Mutating an antibody Fv against a SocA-like Panacea domain

The antibody covered a mostly helical surface of an antitoxin SocA-like Panacea domain-containing protein from Eubacteriales. Aromatic and aliphatic side chains lay among charged ones there, and the footprint ran out onto the target's acidic C-terminal tail. Every structure and effect described here came from computational prediction, not from measurement.

Target sequence: MDIWTVADWFLKREAMDHSKLEGMVYLSYAWFYALHHQALFETPGFEALPTYIAEPRLFEKYKASGHKKLMFQGDVNVGKEMDAFLESVYRIYAPADGEALSSYLRQSAPYQKARARQGDFRIALKDMQAYYERQVQSDD

Starting Fv, numbered sequentially along each chain: VH: EVQLQQSGAELVKAGASVKLSCPASGLTFTYFLMHWVKQRPEQGLEWIGRILTYRGSRKFDPKFQGKATITADTSSNTAYLQLSSLTSEDTAVYYCARSGVTDLEYWGQGTTLTVSS VL: DIQMTQSSSSFSVSLGDRVTITCKATEDLEGFIAWYQQKPGSAPRLLISGMLILATGVPSRFSGSGSGKDYTLSITSLQTEDVATYYCQQNADAPLTFGGGTKLEIK

A model of the two together, with the target as the first chain:
Amino acid sequence: MDIWTVADWFLKREAMDHSKLEGMVYLSYAWFYALHHQALFETPGFEALPTYIAEPRLFEKYKASGHKKLMFQGDVNVGKEMDAFLESVYRIYAPADGEALSSYLRQSAPYQKARARQGDFRIALKDMQAYYERQVQSDD
Amino acid sequence: EVQLQQSGAELVKAGASVKLSCPASGLTFTYFLMHWVKQRPEQGLEWIGRILTYRGSRKFDPKFQGKATITADTSSNTAYLQLSSLTSEDTAVYYCARSGVTDLEYWGQGTTLTVSS
Amino acid sequence: DIQMTQSSSSFSVSLGDRVTITCKATEDLEGFIAWYQQKPGSAPRLLISGMLILATGVPSRFSGSGSGKDYTLSITSLQTEDVATYYCQQNADAPLTFGGGTKLEIK
């Protein structure tokens, strides 16, 4: 799936600011891998910015929007099972606004480890995967 | 919407086994974890274990390994808890619950299990 | 295994009170904690996930906070429908242990 389809899926359900959108996309990627050991989309480059997690492609597209709420009015068709997955992410995190969601994400180890690295604020995919997989580990 | 409709109360003799069911409606199993939680009278909640229905991957509290078996049937959207070698300590209400990406958002109504001597 | 301790098994409270229920873990949870409400004869209900995020339909008088090993559930302006038992649960590492519960009773 591509990152733009994931972003538009959320923007169709709710007008939201850039930081909330970035958080939703990040959490979708992290949880999809934790549950299925598959990449939700190709070549993620999540970065631990000072106040929120951003993906460079989304950041570049929406950085000029400031605090404006983003929205999407077109059709998004991801199939029944993917729709159910994205809905589960949305339902849990949607009550948080962009600041609350960003505050929650800043407390996570992948963010904190990325902030601690000198000169490179990229979230290590191994750190993200290890953090979210803990909750879905199995005995088999 | 989403409902977890658990099977009815069970009265079973000590030493026997029982299989409790948790059919789900209004959801798909593919990307979700089904959990089982025990609550004895006047005691708190105890997490038994979970199954990732897509792969059948399971995790148990060590206290329930050998006691509990968790399975799922994706064709019928039903999760199961089997308890073996029943004792009076197994007398409790058993809840099924679903999580997707975080905590237990949907809960069944509970099934009361009574183990008689 | 991570153990969860709720400091009080019960509180006597008055309508309109601010109530704070605490939960202490034996290990750092990194914010992986949830709070549940259970009324007699009913299944538990999720109130707060991820320490901070109110579940859908939960009134804004409920809030969560904490860090590390120490977490709280707060209820501002207590209502009659808030009379229940409250459980914390960690989901940082299996087994996903619950606290012992804290029952609220109206004076």
């Amino acid at each position: 799936m591509d990152i733009w389809t994931v972003a538009d899926w959320f923007l169709k359900r709710e007008a939201m600011d850039h930081s909330k959108l970035e958080g939703m996309v990040y959490l979708s990627y992290a949880w999809f891998y934790a549950l299925h050991h598959q990449a939700l989309f190709e070549t993620p480059g999540f970065e631990a910015l000072p106040t929120y997690i951003a993906e460079p492609r989304l950041f570049e597209k929406y950085k000029a929007s400031g605090h404006k709420k983003l929205m999407f009015q077109g059709d998004v068709n991801v199939g029944k099972e993917m729709d159910a997955f994205l809905e589960s992410v949305y339902r849990i995190y949607a009550p948080a606004d962009g600041e609350a969601l960003s505050s929650y994400l800043r407390q996570s180890a992948p963010y904190q480890k990325a902030r601690a690295r000198q000169g490179d604020f990229r979230i290590a995919l191994k750190d993200m995967q290890a953090y979210y997989e803990r909750q879905v580990q199995s005995d088999d | 919407e989403v409902q977890l409709q658990q099977s009815g109360a069970e009265l079973v003799k000590a030493g026997a086994s029982v299989k409790l069911s948790c059919p789900a409606s209004g959801l798909t199993f593919t990307y979700f974890l089904m959990h089982w939680v025990k609550q004895r009278p006047e005691q708190g909640l105890e997490w038994i274990g979970r199954i990732l229905t897509y792969r059948g991957s399971r995790k148990f509290d060590p206290k329930f390994q050998g006691k509990a078996t968790i399975t799922a049937d994706t064709s019928s959207n039903t999760a199961y808890l089997q308890l073996s070698s029943l004792t009076s300590e197994d007398t409790a209400v058993y809840y099924c619950a679903r999580s997707g990406v975080t905590d237990l958002e949907y809960w069944g109504q509970g099934t009361t299990l009574t183990v008689s001597s | 295994d991570i153990q969860m301790t709720q400091s009080s098994s019960s509180f006597s409270v008055s309508l309109g009170d601010r109530v704070t229920i605490t939960c202490k873990a034996t290990e750092d949870l990194e914010g992986f904690i949830a709070w549940y409400q259970q009324k007699p004869g009913s299944a538990p209900r999720l109130l707060i996930s991820g320490m901070l995020i109110l579940a859908t339909g939960v009134p804004s008088r409920f809030s969560g906070s904490g860090s590390g090993k120490d977490y709280t559930l707060s209820i501002t302006s207590l209502q009659t429908e808030d009379v229940a038992t409250y459980y914390c649960q960690q989901n940082a590492d299996a087994p996903l242990t619950f606290g012992g519960g804290t029952k609220l009773e109206i004076k």

At the outset, heavy CDR-H1 lay against target Phe32, His36, Glu81 and Phe85, while CDR-H3 met Trp31, Val89, Arg91 and Ile92. CDR-H2 reached the tail, and the light chain covered Tyr93, Tyr104, Tyr131 and Arg134. The starting Fv served as the first running best.

1. Light F32L + G50L was predicted to impair binding. Light Phe32 in CDR-L1 had rested against target Tyr131 and Gln135, and light Gly50 in CDR-L2 had only grazed Tyr104. The mutant could not be placed reliably, so its contacts were unknown. Losing the ring or crowding the glycine site could each have been responsible.

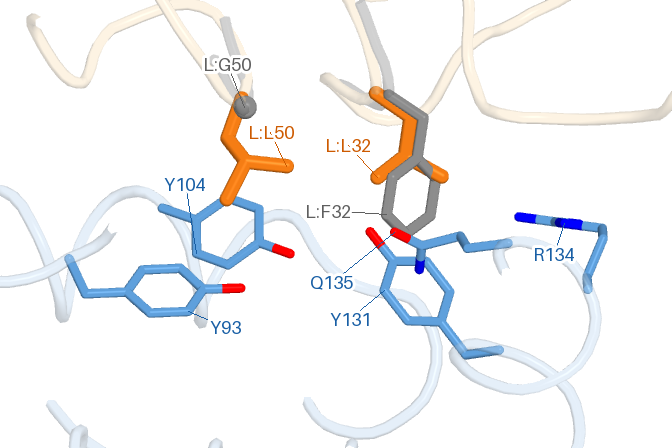
Light F32L + G50L near target Tyr104, Tyr131 and Gln135, with old side chains in gray, new ones in orange and target residues in blue. Only one of the repeated predictions is pictured each time, with dashes for its possible hydrogen bonds; the text goes by what most predictions agree on, which may be fewer bonds.

2. Light S49T + G50D was predicted to diminish binding. Light Ser49, a framework residue, had been in marginal contact with target Ile92, next to Gly50 and its brush with Tyr104. Again no dependable complex emerged. Both a greasy and an acidic replacement for the glycine had now fared poorly, hinting at limited room, though neither was tested alone.

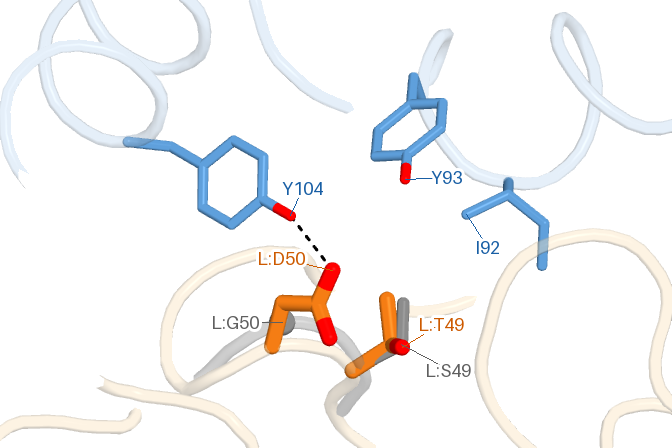
Light S49T + G50D beside target Ile92, Tyr93 and Tyr104.

3. Heavy R50I + light D93S was predicted to impair binding severely. Heavy Arg50 in CDR-H2 had hydrogen-bonded to the backbone of target Gln135 and Gln137 and leaned on Val136, whereas light Asp93 had only skimmed Arg134 and Gln137. The mutant's position was uncertain. Isoleucine has no side-chain donor for backbone carbonyls, which made the loss of arginine the likelier cause.

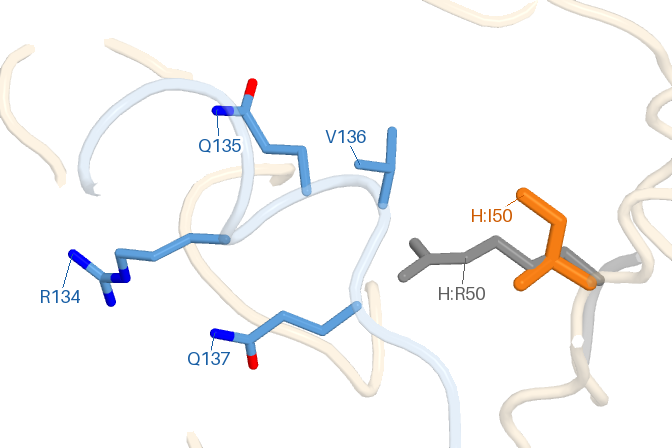
Heavy R50I laid onto the earlier design's pose, with target Arg134, Gln135, Val136 and Gln137.

4. Heavy G100A + light A55L was predicted to boost binding greatly. In CDR-H3, heavy Gly100 had hardly reached target Leu35, but alanine settled against Phe85. Light Ala55 in CDR-L2 had lacked a stable partner, and leucine now met Ile92. Elsewhere, heavy Tyr31 gained a backbone hydrogen bond to target His36, while heavy Arg55 lost its bond to His37. Covering more nonpolar surface plausibly explained the gain, though the two contributions could not be separated. This mutant became the running best.

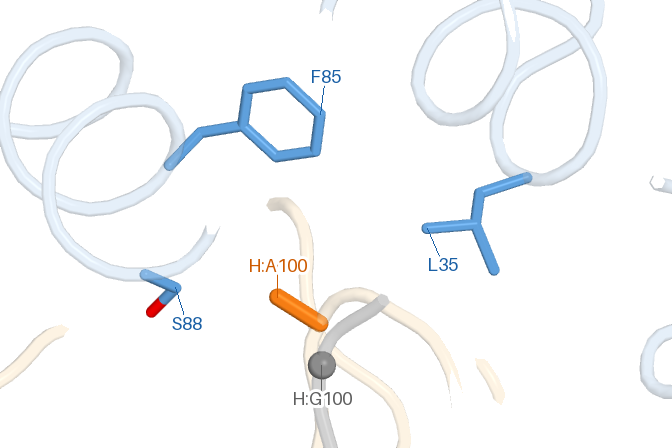
Heavy G100A with target Leu35, Phe85 and Ser88.

5. With heavy F32Y + light T56I, the change was predicted to impair binding. Heavy Phe32 in CDR-H1 had nestled against target Ala84, Phe85 and Ser88, but tyrosine left that patch and only brushed His36. Neighboring heavy Tyr31 lost its hold on Phe85 and its backbone bond to His36. At light 56, a faint contact with target Pro95 disappeared. The added hydroxyl may have fitted poorly against the helix and unsettled the loop.

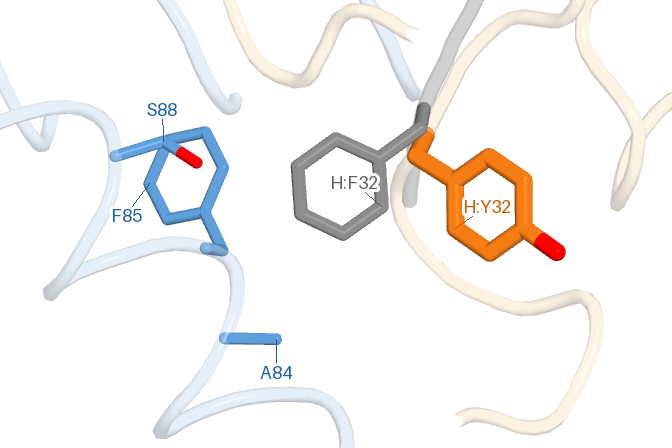
Heavy F32Y with target Ala84, Phe85 and Ser88.

6. Heavy V101F + light L54Y was predicted to improve binding. Heavy Val101 had touched target Trp31 and Ile92, and phenylalanine kept both while extending to Val89 and Tyr93. Light 54 just skimmed Pro95 before and after. The larger ring appeared to fill a hydrophobic recess better, outweighing small losses such as the contact between heavy Leu33 and target Leu35. Both mutations passed into the running best.

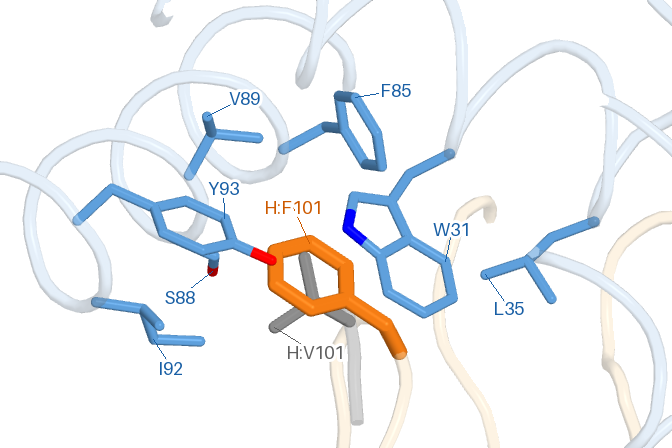
Heavy V101F among target Trp31, Val89, Ile92 and Tyr93.

7. Heavy F101P + E105D was predicted to diminish binding sharply. Proline still met target Trp31 and Val89 but gave up Ile92 and Tyr93, and it may also have constrained the CDR-H3 backbone. Aspartate at heavy 105 preserved the salt bridge to target Arg91, but lost the close packing of the longer glutamate. Both side chains seemed to fall short of surface their predecessors had covered.

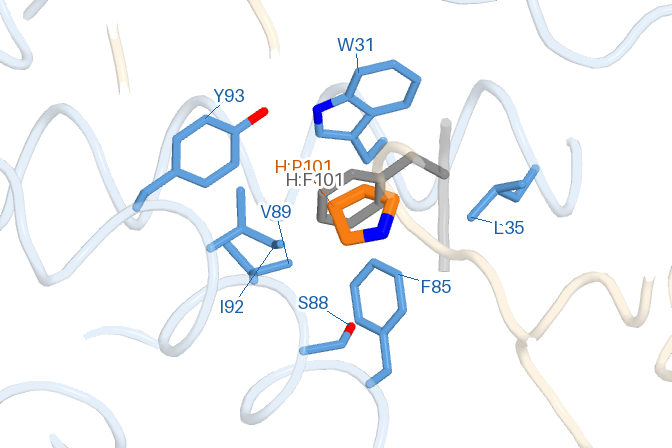
Heavy F101P among target Trp31, Val89, Ile92 and Tyr93.

8. Heavy Y31D + L52R was predicted to impair binding greatly. Heavy Tyr31 had spanned target Phe32, His36, Glu81, Met82 and Phe85, whereas aspartate held no lasting contact and may have been repelled by Glu81. In CDR-H2, heavy Leu52 had lain against target Leu35 and Val136, and arginine exchanged that for a hydrogen bond to the Leu35 backbone. Charged groups were probably poor replacements for so much packing.

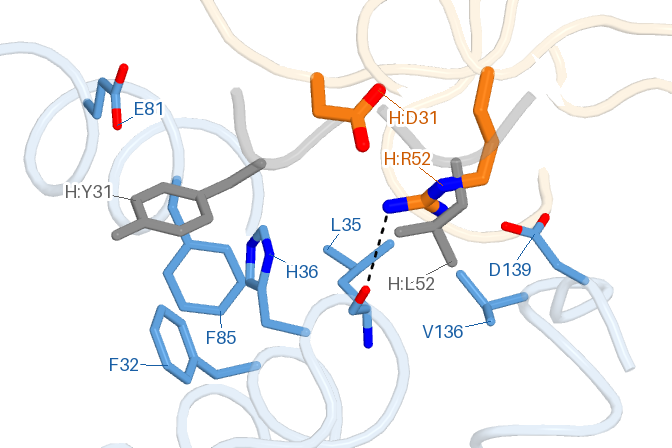
Heavy Y31D + L52R with target Phe32, Leu35, His36, Glu81, Phe85 and Val136.

9. Heavy E105W + light A92H was predicted to diminish binding by a wide margin. Tryptophan abandoned the salt bridge to target Arg91 and lay against Ile92 instead. In CDR-L3, histidine turned the alanine's glancing contacts with target Arg134 and Gln135 into hydrogen bonds. However, the pose shifted, and heavy Thr28 and Thr30 came away from target Glu81. The added bulk may have bought local contacts at the expense of the overall fit.

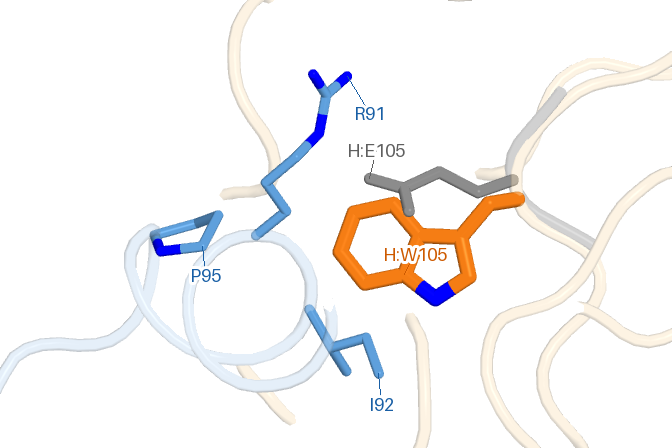
Heavy E105W with the old binder laid onto the new pose, near target Arg91, Ile92 and Pro95.

10. Heavy L33G + light S49E was predicted to impair binding heavily. Heavy Leu33 had made only slight contact with target Leu35 and Val136, as had light Ser49 with Ile92, and the mutant gave no trustworthy arrangement. Such faint contacts did not explain so large an effect. Glycine might have loosened CDR-H1, or glutamate might have brought charge too near a hydrophobic patch.

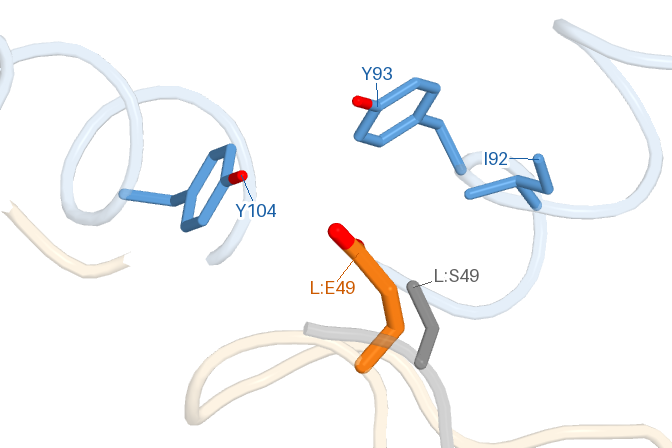
Light S49E near target Ile92, Tyr93 and Tyr104.

11. Heavy F101L + light E30L was predicted to diminish binding. Leucine at heavy 101 retained target Trp31, Ile92 and Tyr93 and swapped Val89 for Phe85. In CDR-L1, light Glu30 had formed a salt bridge with target Arg134, while leucine merely grazed that residue and Tyr131. With the recess still largely occupied, the lost charge pair was a reasonable suspect, although the missing ring could also have mattered.

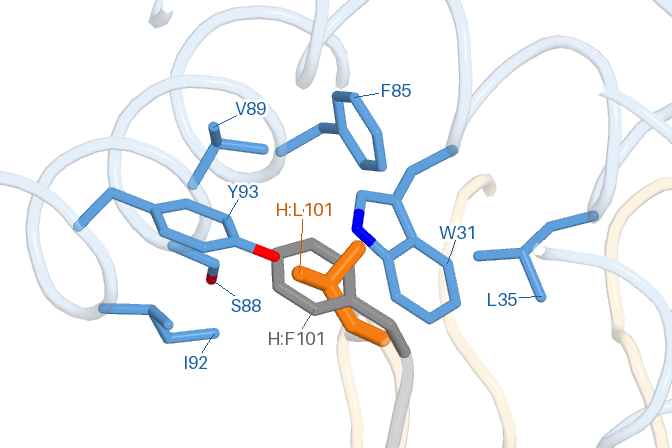
Heavy F101L among target Trp31, Phe85, Val89, Ile92 and Tyr93.

12. Heavy L52I + light M51V was predicted to leave binding essentially unchanged. Isoleucine sat more loosely against target Leu35 and Val136 than leucine had. Valine at light 51 kept the methionine's contact with target Tyr104 but lost Tyr93, which light Ile53 picked up along with Ile92. These conservative changes seemed to redistribute the packing, and the running best stayed as it was.

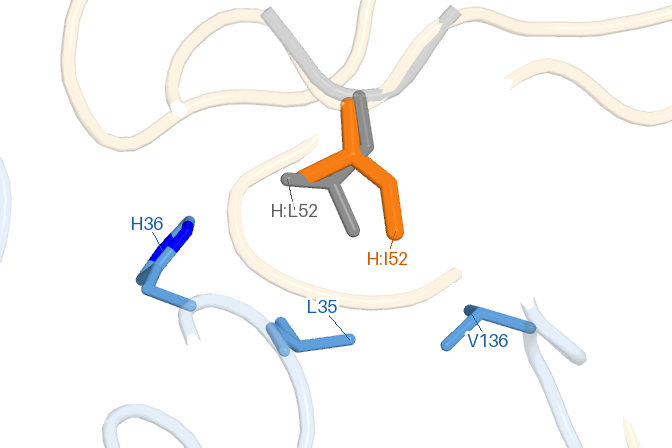
Heavy L52I with target Leu35, His36 and Val136.

13. Heavy R58T + D103V was predicted to boost binding. Heavy Arg58 had formed a salt bridge with target Asp140 at the tip of the tail, and threonine found no steady partner. Heavy Asp103 in CDR-H3 had been unengaged, but valine reached target Ile92. Heavy Ala100 also regained contact with Phe85. Replacing an idle charge with nonpolar packing probably counted for more than an exposed ion pair. The running best took up both mutations.

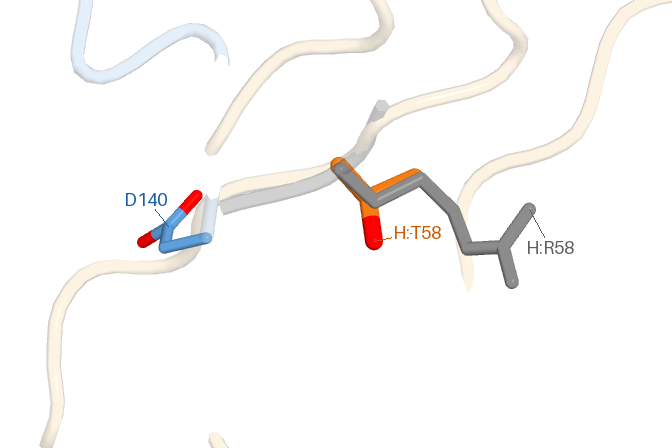
Heavy R58T with target Asp140.

14. Heavy Y54E + F101N was predicted to impair binding drastically. Heavy Tyr54 had lain against target His36 and Gln38, and glutamate hydrogen-bonded to both. Asparagine at heavy 101 kept only Trp31, losing Val89, Ile92 and Tyr93, while heavy Thr102 and light Phe32 also let go of Trp31. A small polar side chain in the hydrophobic recess most likely cost more than the new bonds returned.

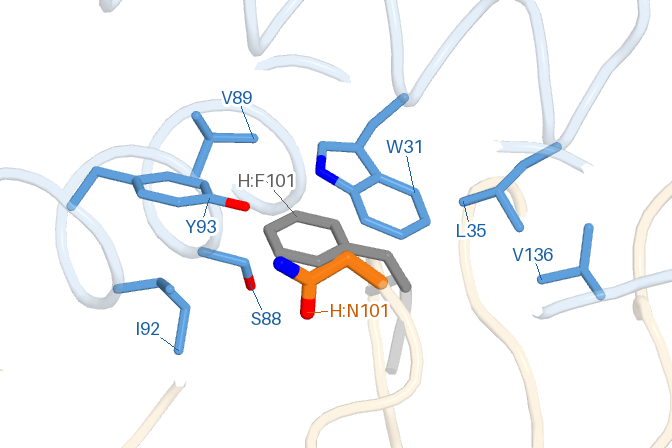
Heavy F101N among target Trp31, Val89, Ile92 and Tyr93.

The best design overall was the mutant from trial 13, carrying heavy R58T + G100A + V101F + D103V and light L54Y + A55L. It was predicted to improve binding greatly over the start, with a confidently modelled interface.

Final Fv: VH: EVQLQQSGAELVKAGASVKLSCPASGLTFTYFLMHWVKQRPEQGLEWIGRILTYRGSTKFDPKFQGKATITADTSSNTAYLQLSSLTSEDTAVYYCARSAFTVLEYWGQGTTLTVSS VL: DIQMTQSSSSFSVSLGDRVTITCKATEDLEGFIAWYQQKPGSAPRLLISGMLIYLTGVPSRFSGSGSGKDYTLSITSLQTEDVATYYCQQNADAPLTFGGGTKLEIK

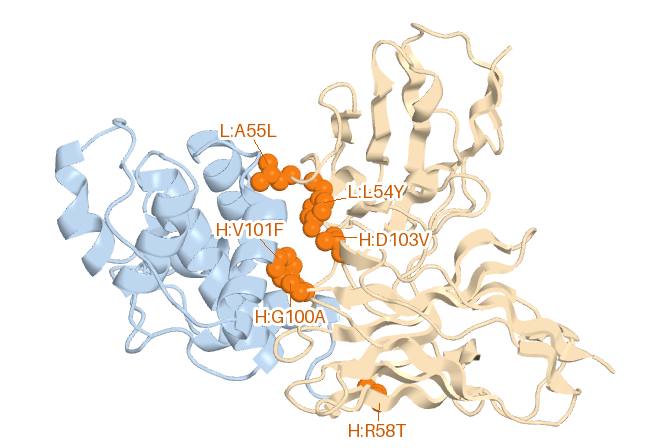
The whole final complex, with the target in pale blue, the binder in pale orange and side chains that differ from the start as orange spheres.

What the predictions favored above all was nonpolar coverage of target Trp31, Phe85, Val89, Ile92 and Tyr93. The best design supplied it with phenylalanine at heavy 101, flanked by alanine at 100 and valine at 103. Light Tyr54 and Leu55 ended up alongside, around target Arg91. Heavy Tyr31 and Phe32 provided rings for the surface from target His36 to Phe85, heavy 52 suited an aliphatic residue near Leu35, and light Phe32 covered Tyr131 and Gln135.

Around this core, the predictions favored keeping heavy Arg50 as a donor to the target backbone, along with the glutamates at heavy 105 and light 30, which in the final model hydrogen-bonded to target Ser88 and Tyr131, respectively. The salt bridge to target Asp140 was dispensable. The changes to avoid were proline or a small polar residue at heavy 101, charges at heavy 31 and 52, tyrosine at heavy 32, glycine at heavy 33, and bulk at heavy 105 or light 49 and 50. Since mutations always came in pairs, each of these single-position preferences remained an inference.